# Tuning a nanobody against PaREP6

Our target is PaREP6, a protein from Thermoproteota; the chain shown may be just one domain of it.

The target sequence: MEEVVEAFEEGRRVRREWADWEFINSLPPKLRAALKYYVETGDIYVASRIAGLSVDEFNELRIRARVPSVT

The starting binder, a nanobody: EVQLVESGGGVVQPGGSLRLSCVASRIDSDLWFTAWYRQTPGNQRDWLATIFSSGNTDYADSVKGRFTVSRDNAKNTVYLQMNSLRPEDTALYYCRDLSGGYWGQGTLVTVSS

Structure prediction before any mutation:
């Protein structure tokens, strides 16, 4: 149980570290919120719904924001 | 390489209208996911409106009801219709391709009596 929590927190740290915050913070509010949510949670399904995008479209945005898909 | 070109800026009296256009210069930029911003001297760019791939739109409170974003897929063009213009709308207006993160060079709008 503790190892799962540590792995989740490590994924969050990696996403936070690699993310292009200048790009993310320049986005429209809905998209910015979606990427911040993804950085914190790794939950692509909820993040894509927040963004109003398909999962594939959100992945394209995620890649341009340099947010790795580490979960 | 993607180039976005804004046009339609100019000088207009308060209460007037302008329609801005945003055209992509490359075939692989379809403008299916586009936003409009504006910038005044010494300030960061302010988000105004977004048109999503679905055709849904979203607006900043400051322009809601006055500005309308739309897309003509046949012309690969996104428009910003600006009505009831005010002196505080004077700014450099940019379109942005959100999928690629590309910016246009801007078109100047001046609202002055």
């Amino acid at each position: 149980m503790e190892e799962v929590v540590e792995a989740f927190e490590e994924g969050r740290r990696v996403r936070r570290e690699w993310a292009d915050w200048e790009f993310i913070n320049s986005l429209p509010p809905k998209l910015r919120a979606a990427l911040k949510y993804y950085v914190e949670t790794g939950d692509i399904y909820v993040a894509s719904r927040i963004a109003g995008l398909s999962v594939d479209e959100f992945n394209e945005l995620r890649i341009r924001a340099r947010v790795p898909s580490v979960t | 390489e993607v180039q976005l070109v804004e046009s339609g800026g100019g000088v207009v009296q308060p209460g007037g209208s302008l329609r801005l256009s945003c055209v992509a210069s490359r075939i692989d930029s379809d403008l299916w996911f586009t936003a409009w911003y504006r910038q005044t001297p010494g300030n960061q760019r302010d988000w105004l409106a977004t048109i999503f791939s679905s055709g849904n739109t979203d607006y900043a409170d400051s322009v809601k009801g006055r500005f309308t974003v739309s897309r003509d897929n046949a012309k690969n063009t996104v428009y910003l219709q600006m009505n009831s213009l005010r002196p505080e709308d004077t700014a450099l207006y940019y379109c942005r391709d959100l999928s690629g993160g590309y910016w246009g060079q801007g078109t100047l709008v001046t609202v002055s009596s």

The site combines helical residues (F23, S26, P29, K30, L31, A51, E57, E60, L61 and R64) with loop residues (L27, P28, G52 and L53). Numbering runs sequentially along each chain, without an antibody scheme. Every structure and binding effect here is a computed estimate, and nothing has been measured.

We call the best design so far the baseline, and each variant mutates that binder.

## Around the target's S26, P28 and L31

We begin with R96K, in CDR3, and its predicted effect on binding is detrimental. The binder's arginine hydrogen-bonds to the target's S26, including its backbone, whereas the lysine variant has no reliable pose. Lysine keeps the charge, so arginine's reach and branched hydrogen-bonding head probably matter.

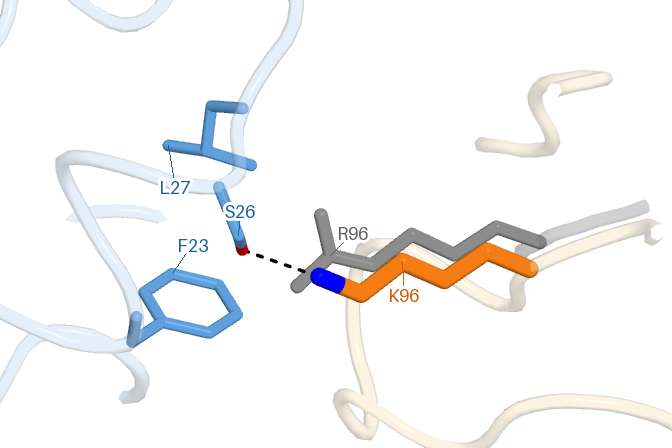
R96K near the target's F23, S26 and L27, with the old side chain gray, the new one orange and target residues blue. These views use one predicted model apiece and draw its polar contacts as dashes; the text follows the consensus of the predictions, so the two can differ.

For F52D/L98Y, the computed call is a loss. The binder's F52, in CDR2, grazes the target's L31, A51 and G52, while L98, in CDR3, rests on the target's P28. The variant cannot be placed confidently. Either a charge beside a nonpolar patch or a bulky ring against proline could be responsible.

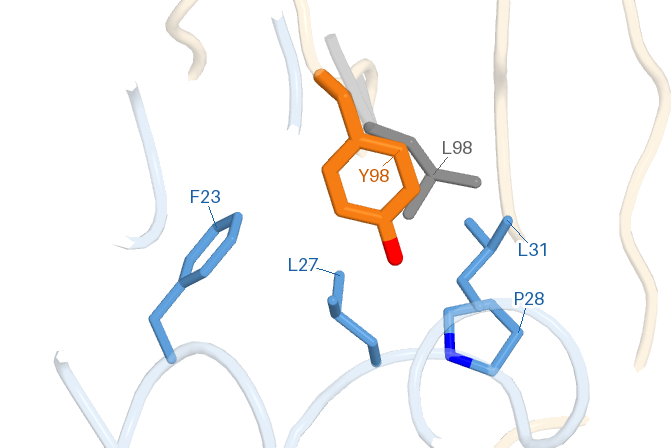
L98Y, overlaid on the earlier pose, with the target's F23, L27, P28 and L31.

Introduced into this binder, W32N/T50E is a predicted setback. W32, in CDR1, lies against the target's E57, and T50, in CDR2, brushes the target's P28. The new pose is uncertain, though glutamate would plausibly find little to offset its charge beside proline.

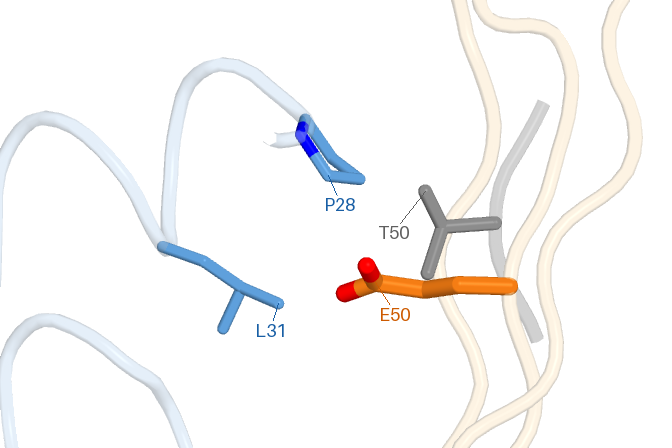
T50E beside the target's P28 and L31.

The modelled affinity of F52N/R96G trails the baseline's, and no clear pose emerges. Glycine cannot make arginine's hydrogen bonds to the target's S26, and asparagine offers less nonpolar surface than phenylalanine. Either could hurt.

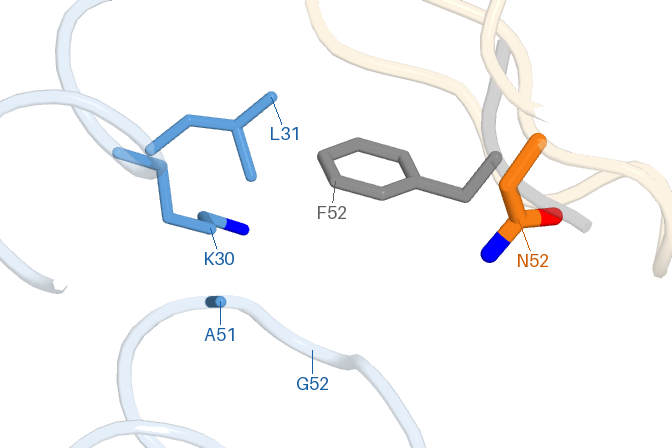
F52N, laid onto the earlier pose, near the target's K30, L31, A51 and G52.

With W32F/F52E, predicted engagement likely fades, leaving the docking unresolved. The ring facing the target's E57 shrinks, and an acid replaces the ring near the target's L31. As with aspartate, I suspect the charge, but neither acid is tested alone.

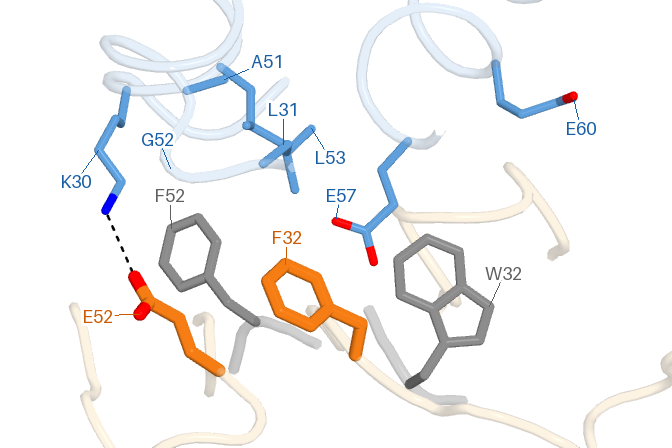
W32F/F52E with the target's K30, L31, A51, G52, L53, E57 and E60.

## Toward the target's K30, F23 and R64

Next to the baseline, D58N/G101D is predicted to bind worse. The binder's D58, in CDR2, just reaches the target's K30, and G101, in CDR3, skims the target's F23 and R64. Without a dependable pose, we can only suggest that neutralizing D58 sacrifices an attraction to lysine.

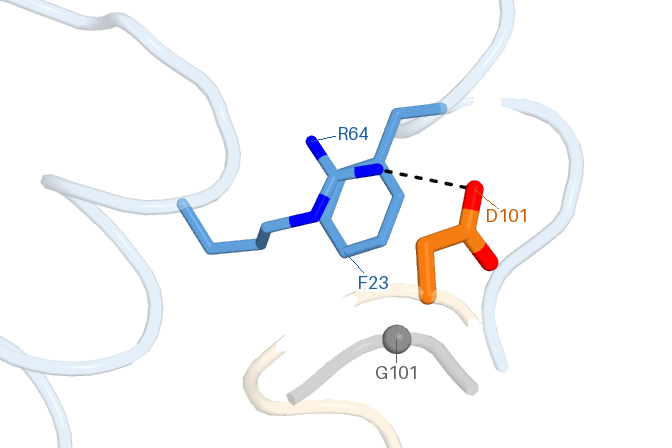
G101D near the target's F23 and R64.

The computed effect of G101L is about neutral. Leucine only grazes the target's F23 and loses the slight contact with R64. Elsewhere, the binder's W32, F33 and F52 gain packing on the target's L53, P28 and L31, respectively. However, the binder's S53 loses its hydrogen bond to the target's E57, and the binder's L98 stops packing on P28. These shifts seem to cancel, and the baseline stays.

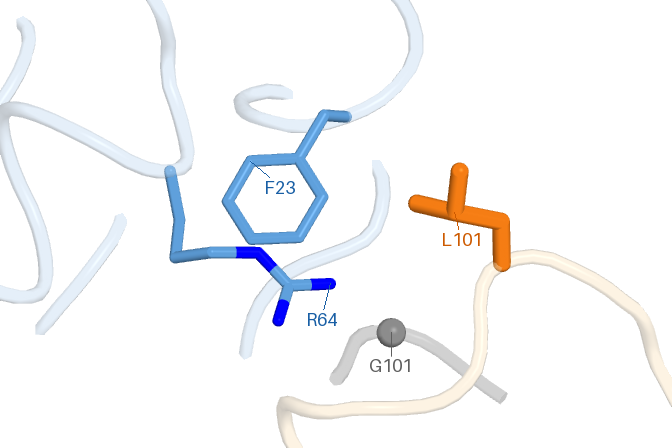
G101L near the target's F23 and R64, with the old binder laid onto the new pose.

## Across CDR1 and CDR3

For W32K/A35V, the predicted call is a loss, with no trustworthy pose. Lysine might seem a natural partner for the target's E57, but it replaces a broad ring. Meanwhile, valine may crowd the target's P28, which the binder's A35 only brushes.

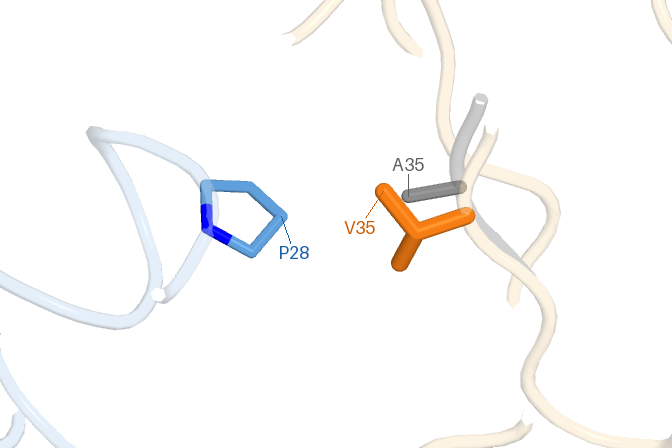
A35V beside the target's P28.

T50I/R96G/G101F is a setback in the model, and its placement is uncertain. It adds nonpolar bulk at positions near the target's P28 and F23, but removes the arginine that bonds to S26. That removal could well be enough.

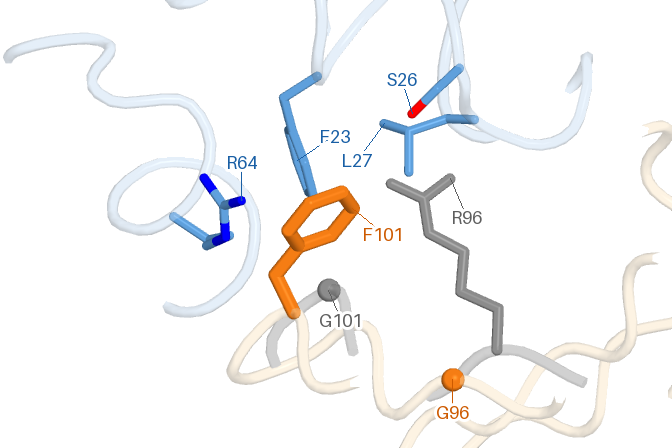
R96G/G101F with the target's F23, S26, L27 and R64.

The expected affinity of W32N/R96F/S99K falls below the baseline's, without a settled pose. Besides giving up tryptophan and arginine, it changes the binder's S99, whose backbone hydrogen-bonds to the target's R64. Phenylalanine cannot replace arginine's bonds, so we learn little about position 99 itself.

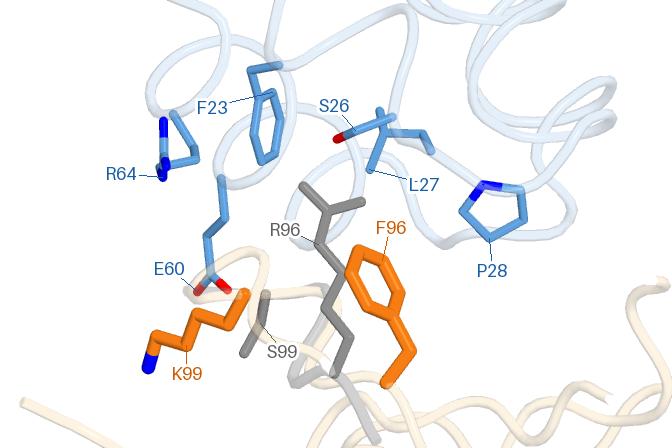
R96F/S99K near the target's F23, S26, L27, P28, E60 and R64.

With A35M/R96F/S99N, modelled engagement likely weakens. Methionine adds length near the target's P28, and asparagine goes in by the target's R64. The pose is again unreliable, and R96F is the shared suspect.

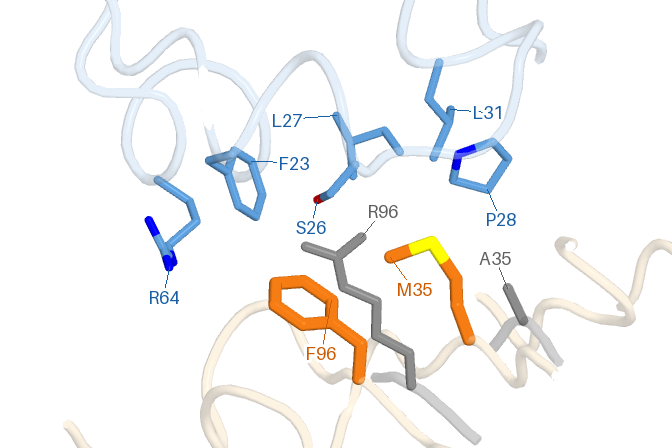
A35M/R96F with the target's F23, S26, L27, P28, L31 and R64.

Against the baseline, R96M/G100D is predicted to bind less well, with no convincing docking. Aspartate replaces a glycine that skirts the target's R64, which sounds complementary. Methionine, though, lacks arginine's donors for the target's S26, and may mask any benefit.

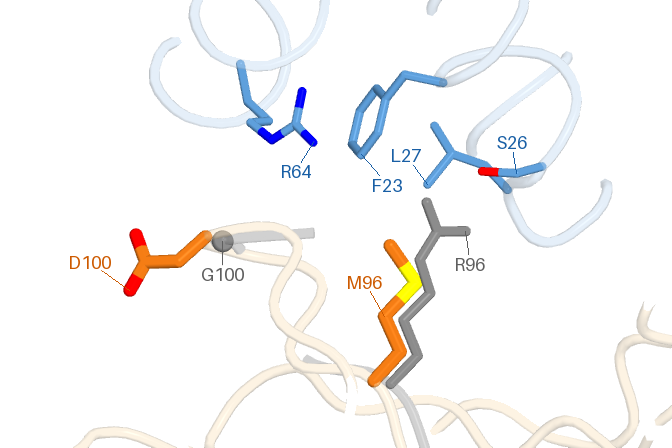
R96M/G100D near the target's F23, S26, L27 and R64.

## Contacts from CDR2 and CDR3

The predicted effect of L98I is roughly neutral. Isoleucine keeps leucine's packing on the target's P28 and adds contact with L27. This spot apparently accepts either aliphatic shape, and we keep leucine.

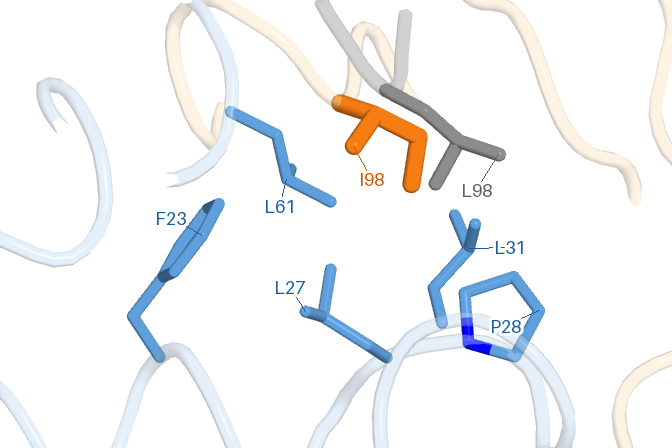
L98I among the target's F23, L27, P28, L31 and L61.

For D58R, the computed call is a loss. The light contact with the target's K30 gives way to an uncertain pose. Arginine beside lysine should repel, and the earlier loss involving D58N also fits a preference for an acid here.

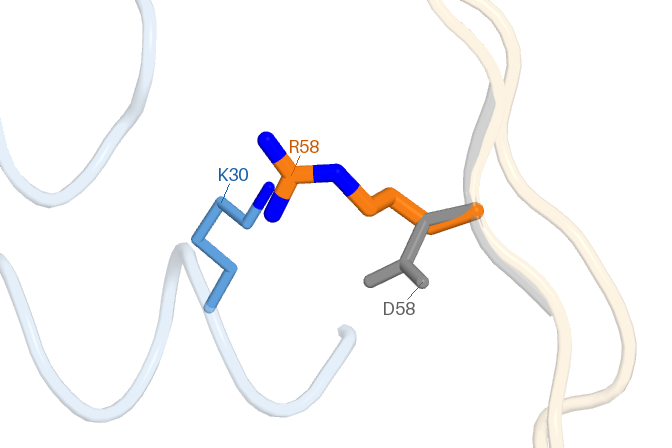
D58R, overlaid on the earlier pose, beside the target's K30.

Introduced alone, R96T is a predicted setback, and the binder finds no secure placement. Threonine can hydrogen-bond, but is probably too short to reach the target's S26 as arginine does.

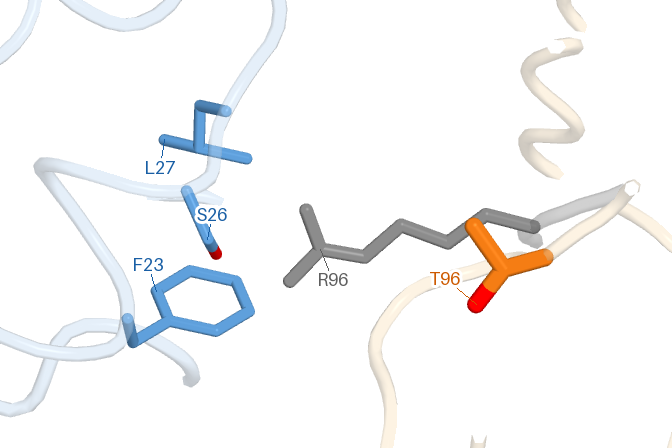
R96T near the target's F23, S26 and L27.

## Along the target's E57 to R64

The predicted affinity of W32S/S99L/G101N far exceeds the baseline's, and we carry all three mutations forward. At position 32, tryptophan's packing on the target's E57 goes, and serine makes no steady contact. At 99, where serine made a backbone bond to the target's R64, leucine packs on the target's E60 and L61. At 101, asparagine lies against the target's F23 and R64, which glycine only skimmed.

The fuller CDR3 packing is a plausible explanation, although we cannot divide the credit. Notice that W32 proves dispensable here, even though every earlier variant that replaced it fared worse. Each of those carried other mutations too.

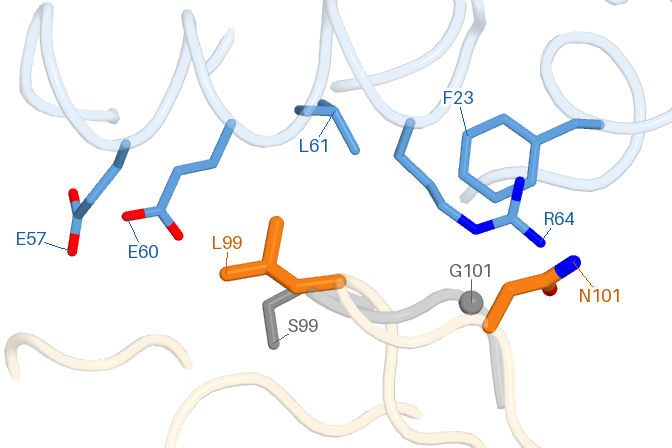
S99L/G101N with the target's F23, E57, E60, L61 and R64.

## CDR1 and CDR2 near the target's L53

With F52Y/G100K, predicted engagement likely strengthens, giving a new baseline. The binder's F52 by now packs on the target's L53. Tyrosine keeps that contact and adds a hydrogen bond to the backbone of the target's A51. Lysine at 100, like glycine, only grazes the target's R64. The contacts point toward tyrosine, but the pair is never separated.

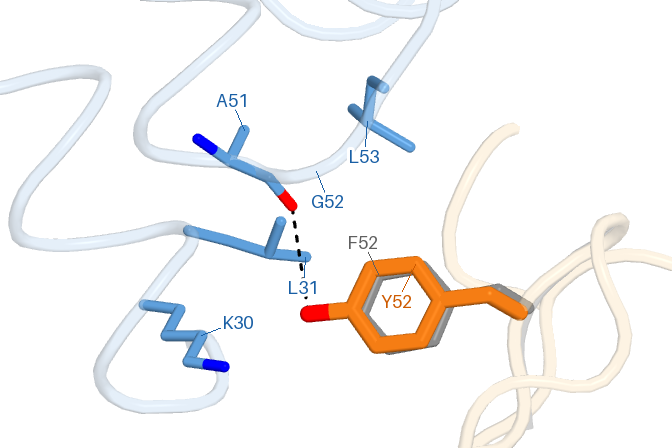
F52Y with the target's K30, L31, A51, G52 and L53.

Next to this baseline, D30S is expected to bind about equally well. Neither side chain at this CDR1 position touches the target steadily, which probably explains the indifference. We keep aspartate.

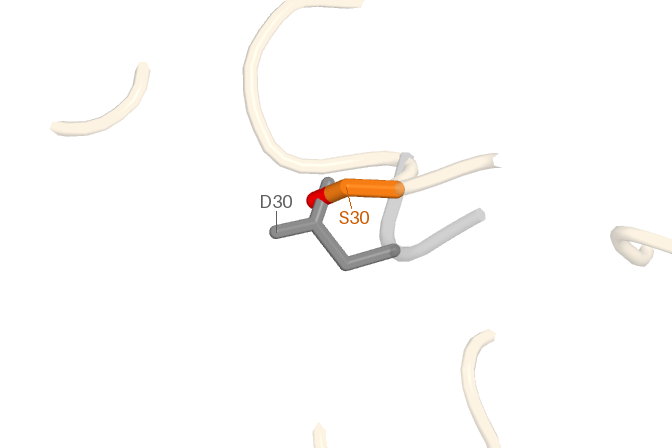
D30S, with no target residue close enough to be drawn.

The computed effect of F33V is favorable, and we adopt it. The binder's phenylalanine packs on the target's L31 and L53, while valine keeps only L53. However, the binder's L98 gains packing on the target's L31, and L99 on the target's E57. The smaller CDR1 residue may give CDR3 room to settle.

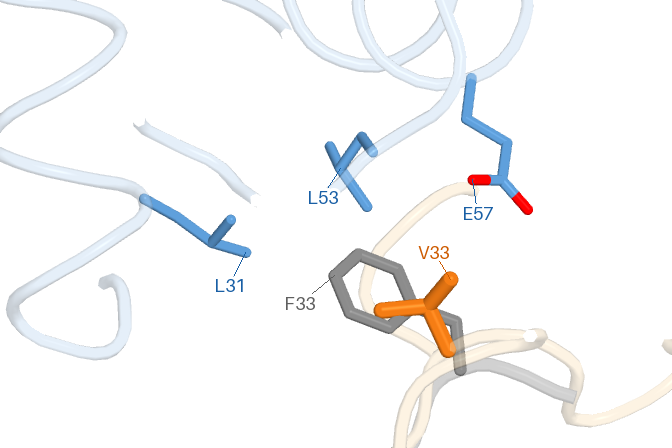
F33V near the target's L31, L53 and E57.

## The assembled interface

The best design overall carries W32S/F33V/F52Y/S99L/G100K/G101N. It is predicted to bind far better than the start, and its interface is modelled with confidence.

Its sequence: EVQLVESGGGVVQPGGSLRLSCVASRIDSDLSVTAWYRQTPGNQRDWLATIYSSGNTDYADSVKGRFTVSRDNAKNTVYLQMNSLRPEDTALYYCRDLLKNYWGQGTLVTVSS

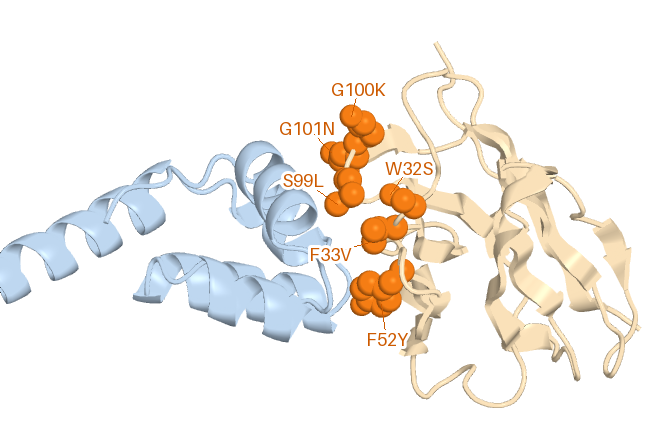
The final complex, with the target pale blue, the binder pale orange and side chains that differ from the start as orange spheres.

So what does this target want? Around its S26, the predictions favor the binder's R96, joined by a backbone-directed hydrogen bond from framework Y37. Its nonpolar patch suits hydrophobic partners: the binder's W47 covers P28 and P29, L98 covers P28 and L31, and a compact V33 meets L53. An aromatic fits binder position 52, where tyrosine packs on the target's K30 and L53, although its bond to A51 is absent from the final model.

Along the target's E57 to R64, the predictions favor a well-filled CDR3. The binder's L99 packs on E57 and E60 and bonds through its backbone to R64, while N101 rests on F23 and R64. The binder's S53 hydrogen-bonds to the target's E57. Salt bridges join the binder's D58 to the target's K30 and the binder's K100 to the target's E60, though K100 also sits near the like-charged R64.

The predictions argue most clearly against replacing R96, even with lysine, and against a positive charge at binder position 58. More tentatively, since these were tested only in combinations, they discourage acids at binder positions 50 and 52 and extra bulk at 35.